Substitutions in a nanobody directed at a RidA family protein

A phenylalanine, flanked by prolines and followed about a turn later by an arginine, marks a helical stretch of the target, a RidA family protein from Acetobacteraceae. The binder is a nanobody of 119 residues. All structures here are computed, and every statement about binding is a prediction drawn from a modeled interface, not a measurement.

Target sequence: MISGTFAPAAIEHRAPLNRPREVRVRRVTGFDRSRNGFSRRLSDQCRQALRNGADSLATAGLSMQDVVRVVYLVRDADAFPACFPFLRDAFGEARPAATLRFVDGFDVDGMQIELELFARAGVSEPDRGTRLRDD

Starting nanobody: QVQLVESGGGLVQAGGSLRLSCAASGSISRFSIMGWYRQAPGKQRELVATINGKVKTKYADSVKGRFTISRDNAKNTVYLQMNSLKPEDTAVYYCRHEAMPEGGLADYWGQGTQVTVSS

Modelled complex:
């Protein structure tokens, strides 16, 4: 008789996913469809990138408030602080961790900033009686 | 963690000058917005001046031409030169730094220094 019984344990990999779901949005740029291109100023590109990132997260049912880490690739280090008001407005109380990298340039002319967003949704820990777990 | 210490405040006659200093202790990114705000009794805290990078400055209309903000990145210090002082400049002056450490965007305030301008 055919002995395919050992594989059934793998068939039950509908194991519960108690870990928070992580959503990674890569290559978030300041491309502006209304102008078919990039704004001249870094801060305007940053503002558009934040909007584009929020739109991408929304397709997964998430918002910028769910972002826990951002990787910033920025061409002009001295110009980057001009982005701070827009970052504060976009993330509010989320206060994601930041990895900041300065680059010499991008493959696309006029591009000055690229983001990668890491968002989390779902449970933070298994249900072990949360009140009894205050250690 | 960054601590900001303002100094240089005091009592001065109208028409006089003061120079405020704000020294940052601790590790801060050189990529920060530094600035001065002030609050008179019973009023909201208001922007006086900010500096981003070496020379990109912004001033409140009420102080343009009289106040000059500058920074010394080697000393982690921002300055406010206040000339032609008026009684309405009387306030507590606060230093602010806004920076991007690894923990994310952060905002730091000093404890303030009193400036009193007498007529």
């Amino acid at each position: 008789m055919i002995s395919g019984t050992f594989a059934p344990a793998a068939i039950e990999h509908r194991a519960p996913l108690n870990r928070p779901r992580e959503v990674r949005v890569r290559r978030v740029t300041g491309f502006d469809r209304s102008r078919n291109g990039f704004s001249r100023r870094l801060s305007d590109q940053c503002r558009q990138a934040l909007r584009n990132g929020a739109d991408s997260l929304a397709t997964a049912g998430l918002s910028m408030q769910d972002v826990v880490r951002v990787v910033y690739l920025v061409r002009d280090a001295d110009a980057f602080p001009a982005c701070f008001p827009f970052l504060r407005d976009a993330f509010g109380e989320a206060r994601p961790a930041a990895t900041l990298r300065f680059v010499d340039g991008f493959d696309v002319d006029g591009m000055q900033i690229e983001l990668e967003l890491f968002a989390r949704a779902g449970v933070s820990e298994p249900d072990r009686g949360t009140r009894l777990r205050d250690d | 963690q960054v601590q900001l210490v303002e100094s240089g405040g005091g009592l001065v006659q109208a028409g006089g000058s003061l120079r405020l200093s704000c020294a940052a202790s601790g590790s801060i990114s050189r990529f920060s917005i530094m600035g001065w705000y002030r609050q008179a009794p019973g009023k909201q805290r208001e922007l006086v001046a900010t500096i981003n990078g070496k020379v990109k400055t912004k001033y409140a209309d009420s102080v343009k031409g009289r106040f000059t903000i500058s920074r010394d990145n080697a000393k982690n210090t921002v300055y406010l030169q206040m000339n032609s002082l008026k009684p309405e400049d009387t306030a507590v002056y606060y230093c602010r730094h806004e920076a991007m450490p690894e923990g994310g965007l952060a905002d730091y305030w000093g404890q303030g220094t009193q400036v009193t301008v007498s007529s």

Numbering is sequential along each chain, not by antibody convention. The starting design, which is the first running best, has no reliably modeled position on the target.

Variant 1. E102->G and G103->A alter the binder's CDR3, where neither original residue has assignable contacts. The variant is predicted to bind the target less avidly than the running best. Its placement is also uncertain, so contacts offer no explanation, and both substitutions are dropped.

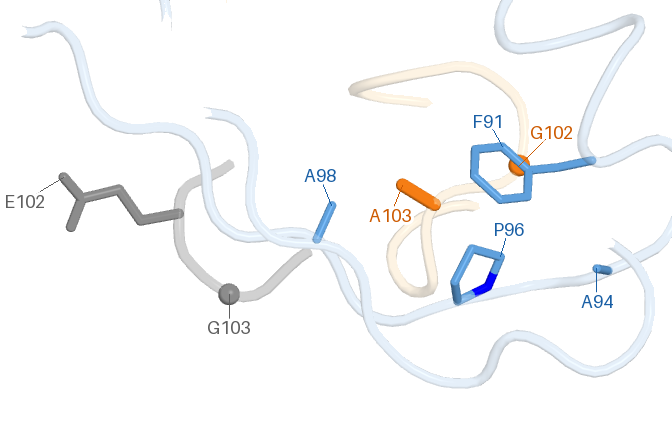
E102->G and G103->A near target F91, A94, P96 and A98, with the old binder laid onto the new pose, old side chains in gray, new ones in orange and target residues in blue. These views use one predicted model apiece and draw its polar contacts as dashes; the text goes by what most predictions agree on, which may be fewer bonds.

Variant 2. F31->L shrinks a CDR1 side chain and G103->D adds a charge to CDR3, again with no known partners. Predicted binding goes down. The binding mode remains unresolved, and neither substitution can be singled out or is kept.

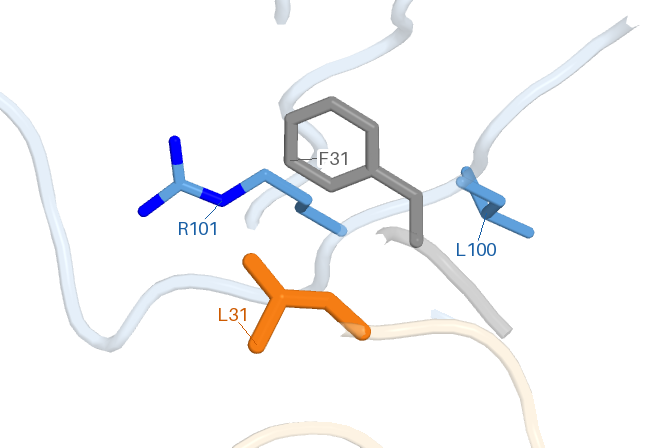
F31->L near target L100 and R101, with the old binder laid onto the new pose.

Variant 3. E98->P replaces a CDR3 glutamate whose contacts are still undefined. Carrying it, the binder is expected to attach less firmly. No dependable pose emerges; losing the charge or constraining the backbone could each matter. E98 stays.

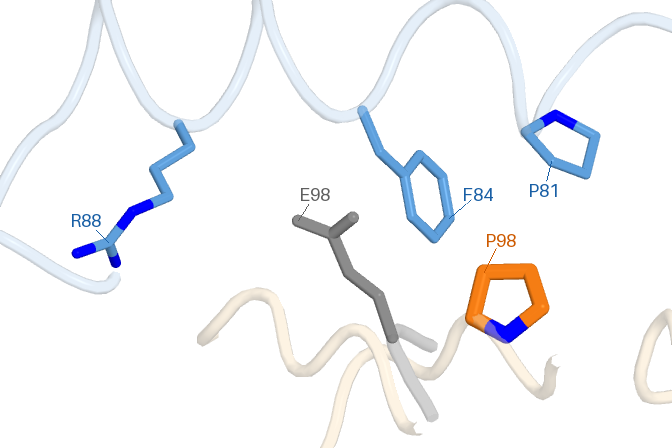
E98->P with target P81, F84 and R88.

Variant 4. L105->I moves the branch point of a CDR3 side chain, also without established partners. Predicted engagement with the target fades. The model again leaves the binder's position open, so the cause is unclear, and L105 stays.

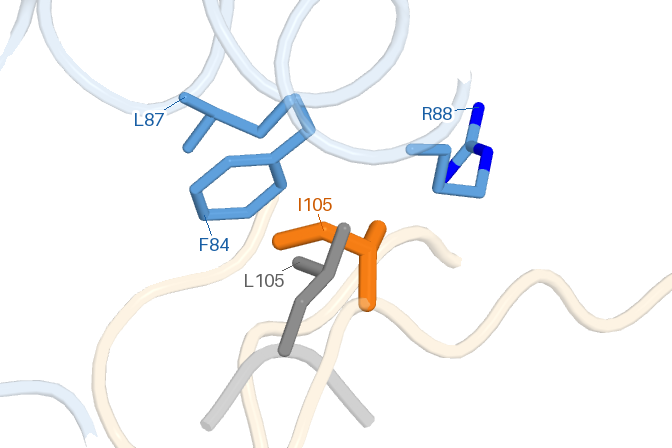
L105->I with target F84, L87 and R88.

Variant 5. N52->T and K54->A change two CDR2 residues with no assigned contacts. The variant is predicted to bind more avidly than the running best, and replaces it. A credible pose now appears: binder T52 rests against target P81, while A54 has no consistent partner. Threonine's methyl group may suit the proline ring, but removing the lysine could matter as much.

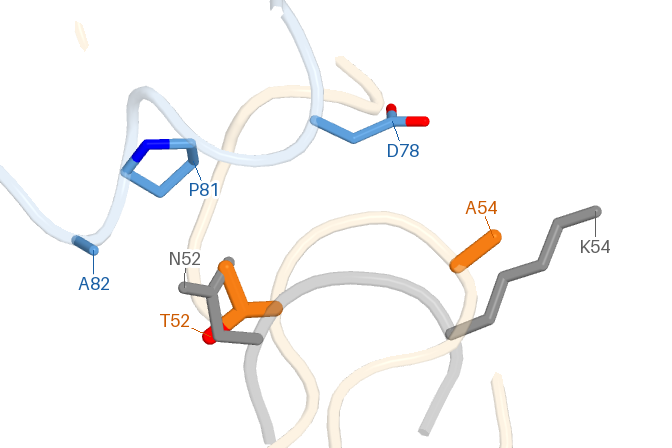
N52->T and K54->A with target D78, P81 and A82.

Variant 6. F31->L, M100->F, L105->Y and D107->W are made together. Binder F31 lies against target A77 and F102, and binder M100 against target Y72, F80, F84 and A98. Binder L105 meets target F84 and R88, and D107 grazes that arginine. Predicted binding drops sharply, and the pose becomes unreliable. New aromatic rings in CDR3 may crowd the interface, though no one substitution is isolated. All are discarded.

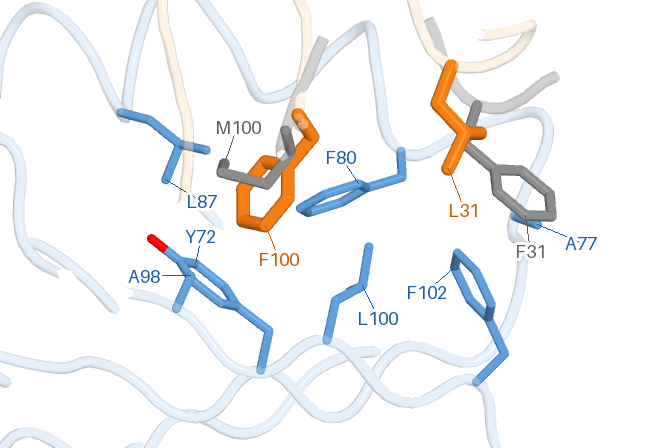
M100->F and F31->L with target Y72, A77, F80, A98 and F102.

Variant 7. R30->Q accompanies E98->D, A99->P and G103->S. Binder R30 forms a salt bridge with target D78, and binder E98 forms one with R88 while touching F84. Binder A99 brushes target F84, and G103 skims target R95, P96 and A97. The binder is expected to attach much less firmly, and has no settled placement. Neutralizing one salt-bridge partner and shortening another may contribute, as may a stiffer loop. None is retained.

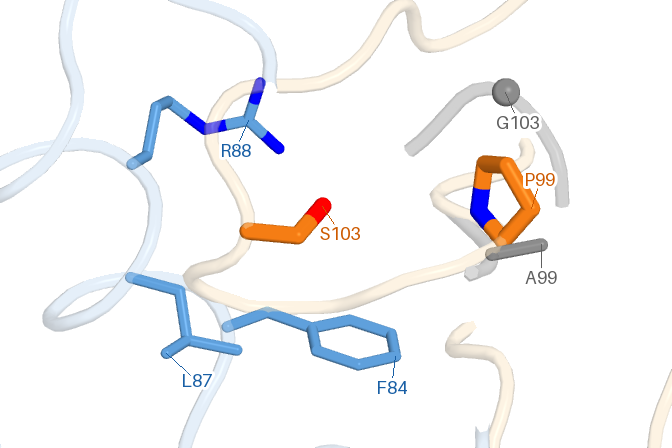
G103->S and A99->P near target F84, L87 and R88, with the variant laid onto the earlier design's pose.

Variant 8. P101->T replaces a CDR3 proline in light contact with target A98. Predicted engagement intensifies, and the variant becomes the running best. T101 makes the same faint contact, so the interface does not explain the gain. Releasing the proline's backbone constraint may help the loop settle.

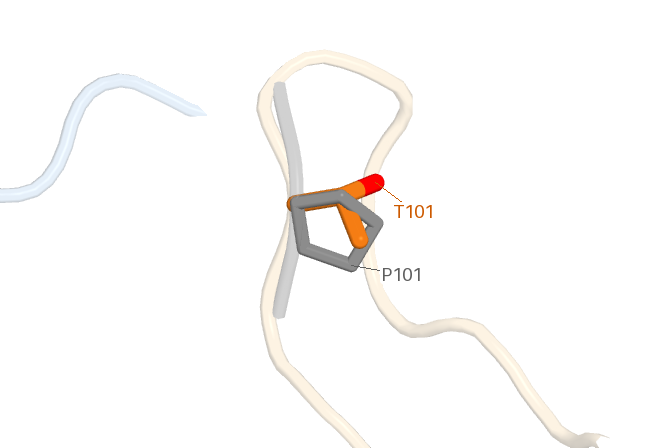
P101->T, with no target residue close enough to be drawn.

Variant 9. D107->S removes a charge from a CDR3 position that has no steady partner in the running best. The variant is predicted to bind about as well as that design. Serine also stays clear of the target, consistent with a peripheral position, and the substitution is not adopted here.

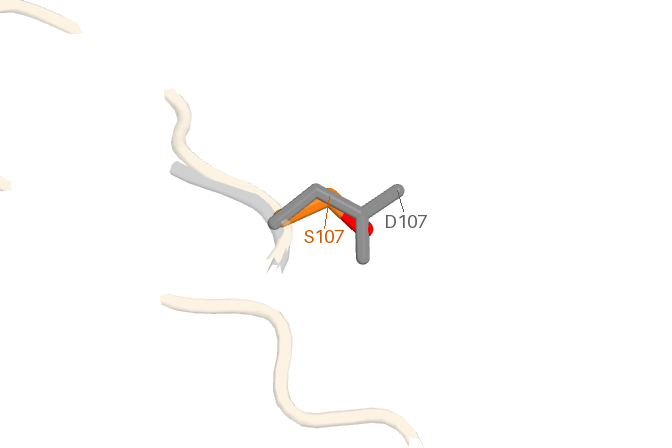
D107->S, with no target residue close enough to be drawn.

Variant 10. F31->N replaces the CDR1 ring that sits against target A77 and F102. Predicted binding goes up, and N31 is carried forward. The asparagine keeps the contact with target F102 but loses A77. These contacts do not account for the improvement, although a small polar residue may be easier to accommodate here.

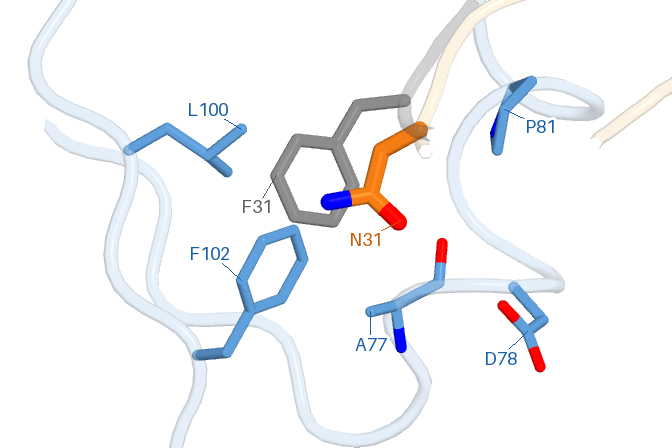
F31->N with target A77, D78, P81 and F102.

Variant 11. L105->W enlarges the CDR3 side chain lying against target F84 and R88. Carrying it, the binder is expected to attach far less firmly, and no trustworthy pose remains. Taken with the isoleucine result, this suggests that leucine's shape matters beyond hydrophobicity alone. L105 stays.

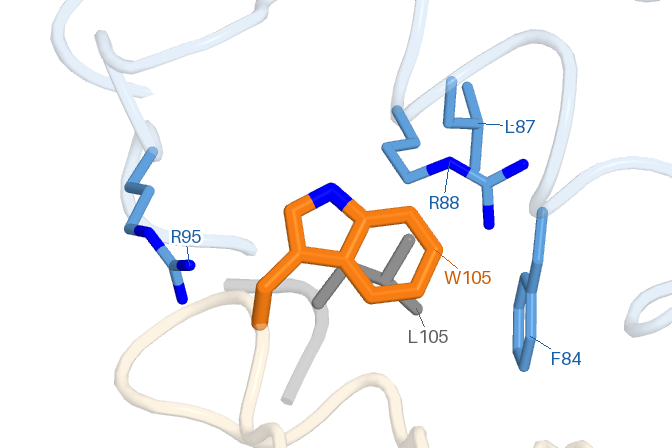
L105->W with target F84, L87, R88 and R95.

Variant 12. G104->L and L105->A shift bulk one position along CDR3. Binder G104 skims target P96, A97 and A98, while L105 contacts target F84 and R88. Predicted engagement fades markedly, and the binding mode is lost. Crowding at the glycine and lost packing at the leucine are both plausible causes. Neither substitution is kept.

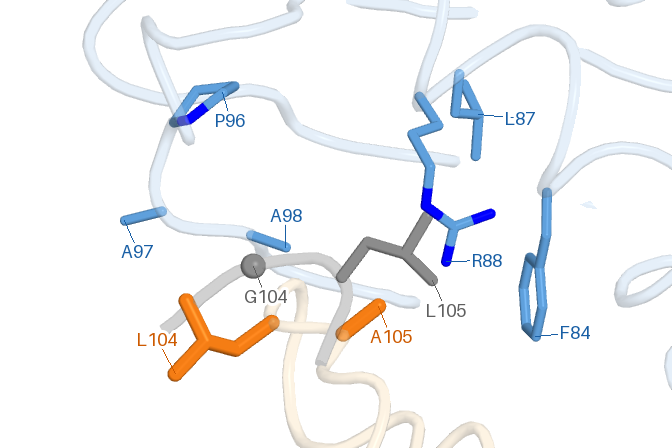
L105->A and G104->L near target F84, R88, P96, A97 and A98, with the variant laid onto the earlier design's pose.

Variant 13. S32->N and I33->L in CDR1 join E102->G and D107->S in CDR3. Binder S32 grazes target P81, and I33 lies against P81 and F84. Binder E102 makes a backbone hydrogen bond with target A98, and D107 is at most in faint contact with R88. The variant is predicted to bind more avidly than the running best, and all four substitutions are carried forward. Binder L33 now covers target F84 and P85, N32 brushes P81 and F84, and S107 has no steady partner. Binder G102 keeps the backbone bond, which needs no side chain. Elsewhere, binder A54 and R96 gain packing with target D78 and R88 respectively, while binder N31 leaves target F102 and binder E98 leaves F84. A better fit along the helix may be responsible, but the credit cannot be divided.

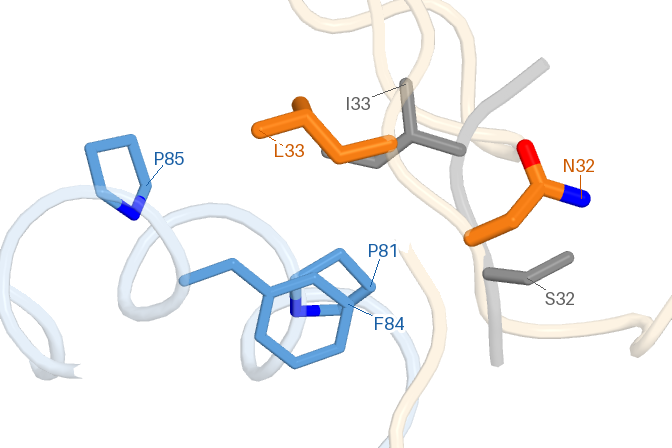
I33->L and S32->N with target P81, F84 and P85.

Variant 14. G104->L is now made alone, at the glycine that skims target P96, A97 and A98. Predicted binding falls steeply, so G104 stays. The leucine only grazes target R95 and P96. The backbone bond to target A98 passes from binder G102 to G103, and binder M100 loses target L100, although binder E98 regains F84. The added side chain probably pushes the loop out of register with the target strand.

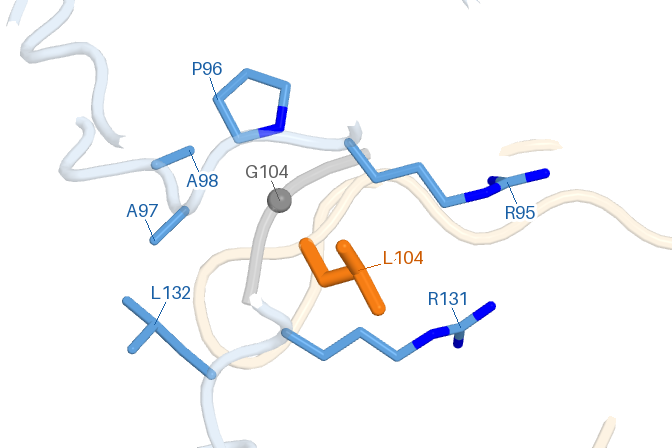
G104->L with target R95, P96, A97 and A98.

Variant 15. R96->F, G102->Y, L105->F and A106->Q all enlarge or reshape CDR3. Binder R96 lies against target R88 despite their like charges, G102 bonds to the backbone of target A98, L105 meets target F84 and R88, and A106 has no steady partner. The binder is expected to attach much less firmly, and cannot be placed with confidence. Any relief of charge repulsion may be outweighed by crowding. The whole set is dropped.

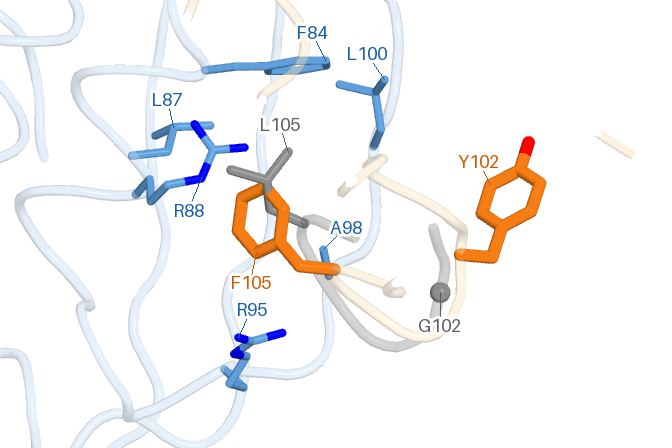
L105->F and G102->Y with target F84, R88, R95, A98 and L100.

Variant 16. N31->F, L33->Y, M100->V and G102->I span CDR1 and CDR3. Binder N31 touches target A77, L33 covers F84 and P85, and G102 holds the backbone bond. Binder M100 reaches target Y72, F80, F84, A98 and L100. Predicted engagement fades greatly, and none is kept. Binder F31 adds target D78 and F102, Y33 adds P81, and I102 preserves the bond, but V100 retains only F80 and F84. Losing methionine's reach is a plausible cause, though it is not tested alone.

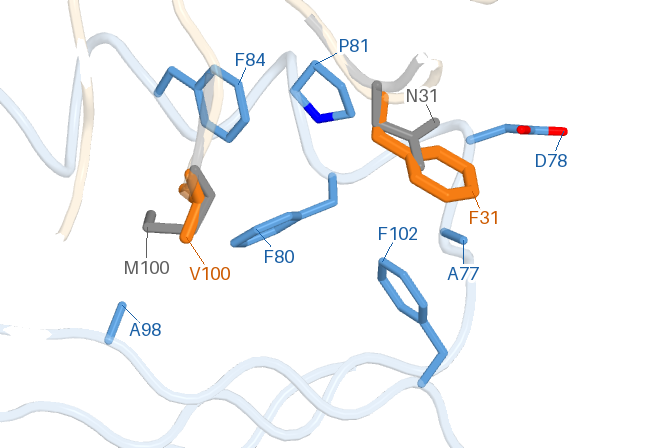
M100->V and N31->F with target A77, D78, F80, F84, A98 and F102.

The best design overall is variant 13, which has a confidently modeled interface and is predicted to bind far better than the start. It carries F31->N, S32->N, I33->L, N52->T, K54->A, P101->T, E102->G and D107->S.

Final nanobody: QVQLVESGGGLVQAGGSLRLSCAASGSISRNNLMGWYRQAPGKQRELVATITGAVKTKYADSVKGRFTISRDNAKNTVYLQMNSLKPEDTAVYYCRHEAMTGGGLASYWGQGTQVTVSS

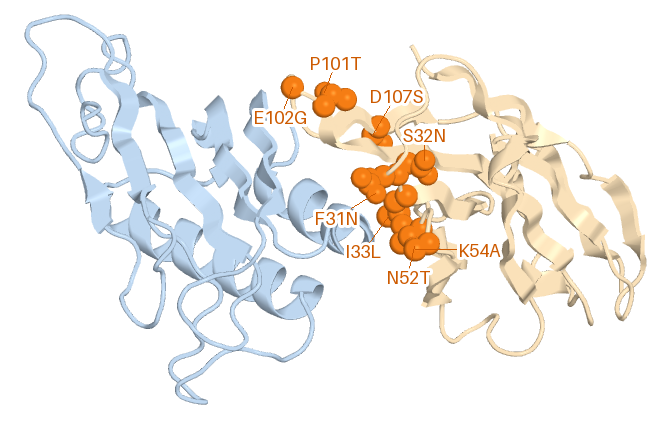
The whole final complex, with the target in pale blue, the binder in pale orange and side chains that differ from the start as orange spheres.

The predictions favor a binder that surrounds target F84 with aliphatic side chains: leucines at binder positions 33 and 105, and a long, flexible methionine at 100 that also reaches target Y72, F80, A98 and L100. Target R88 takes a salt bridge from binder E98, a hydrogen bond from framework Y37, and packing from binder R96 and L105. Along target A77, D78 and P81, the favored design places the small binder residues N31, A54 and T52.

The strand at target A98 is met by the backbone of binder G102, in a loop predicted to do better with threonine than proline at 101 and with glycine than leucine at 104. The predictions weigh against bulk at 104 and against replacing L105. Less certainly, since the evidence comes from combined substitutions or uncertain poses, they also disfavor changing M100 or E98 and adding aromatic rings to CDR3.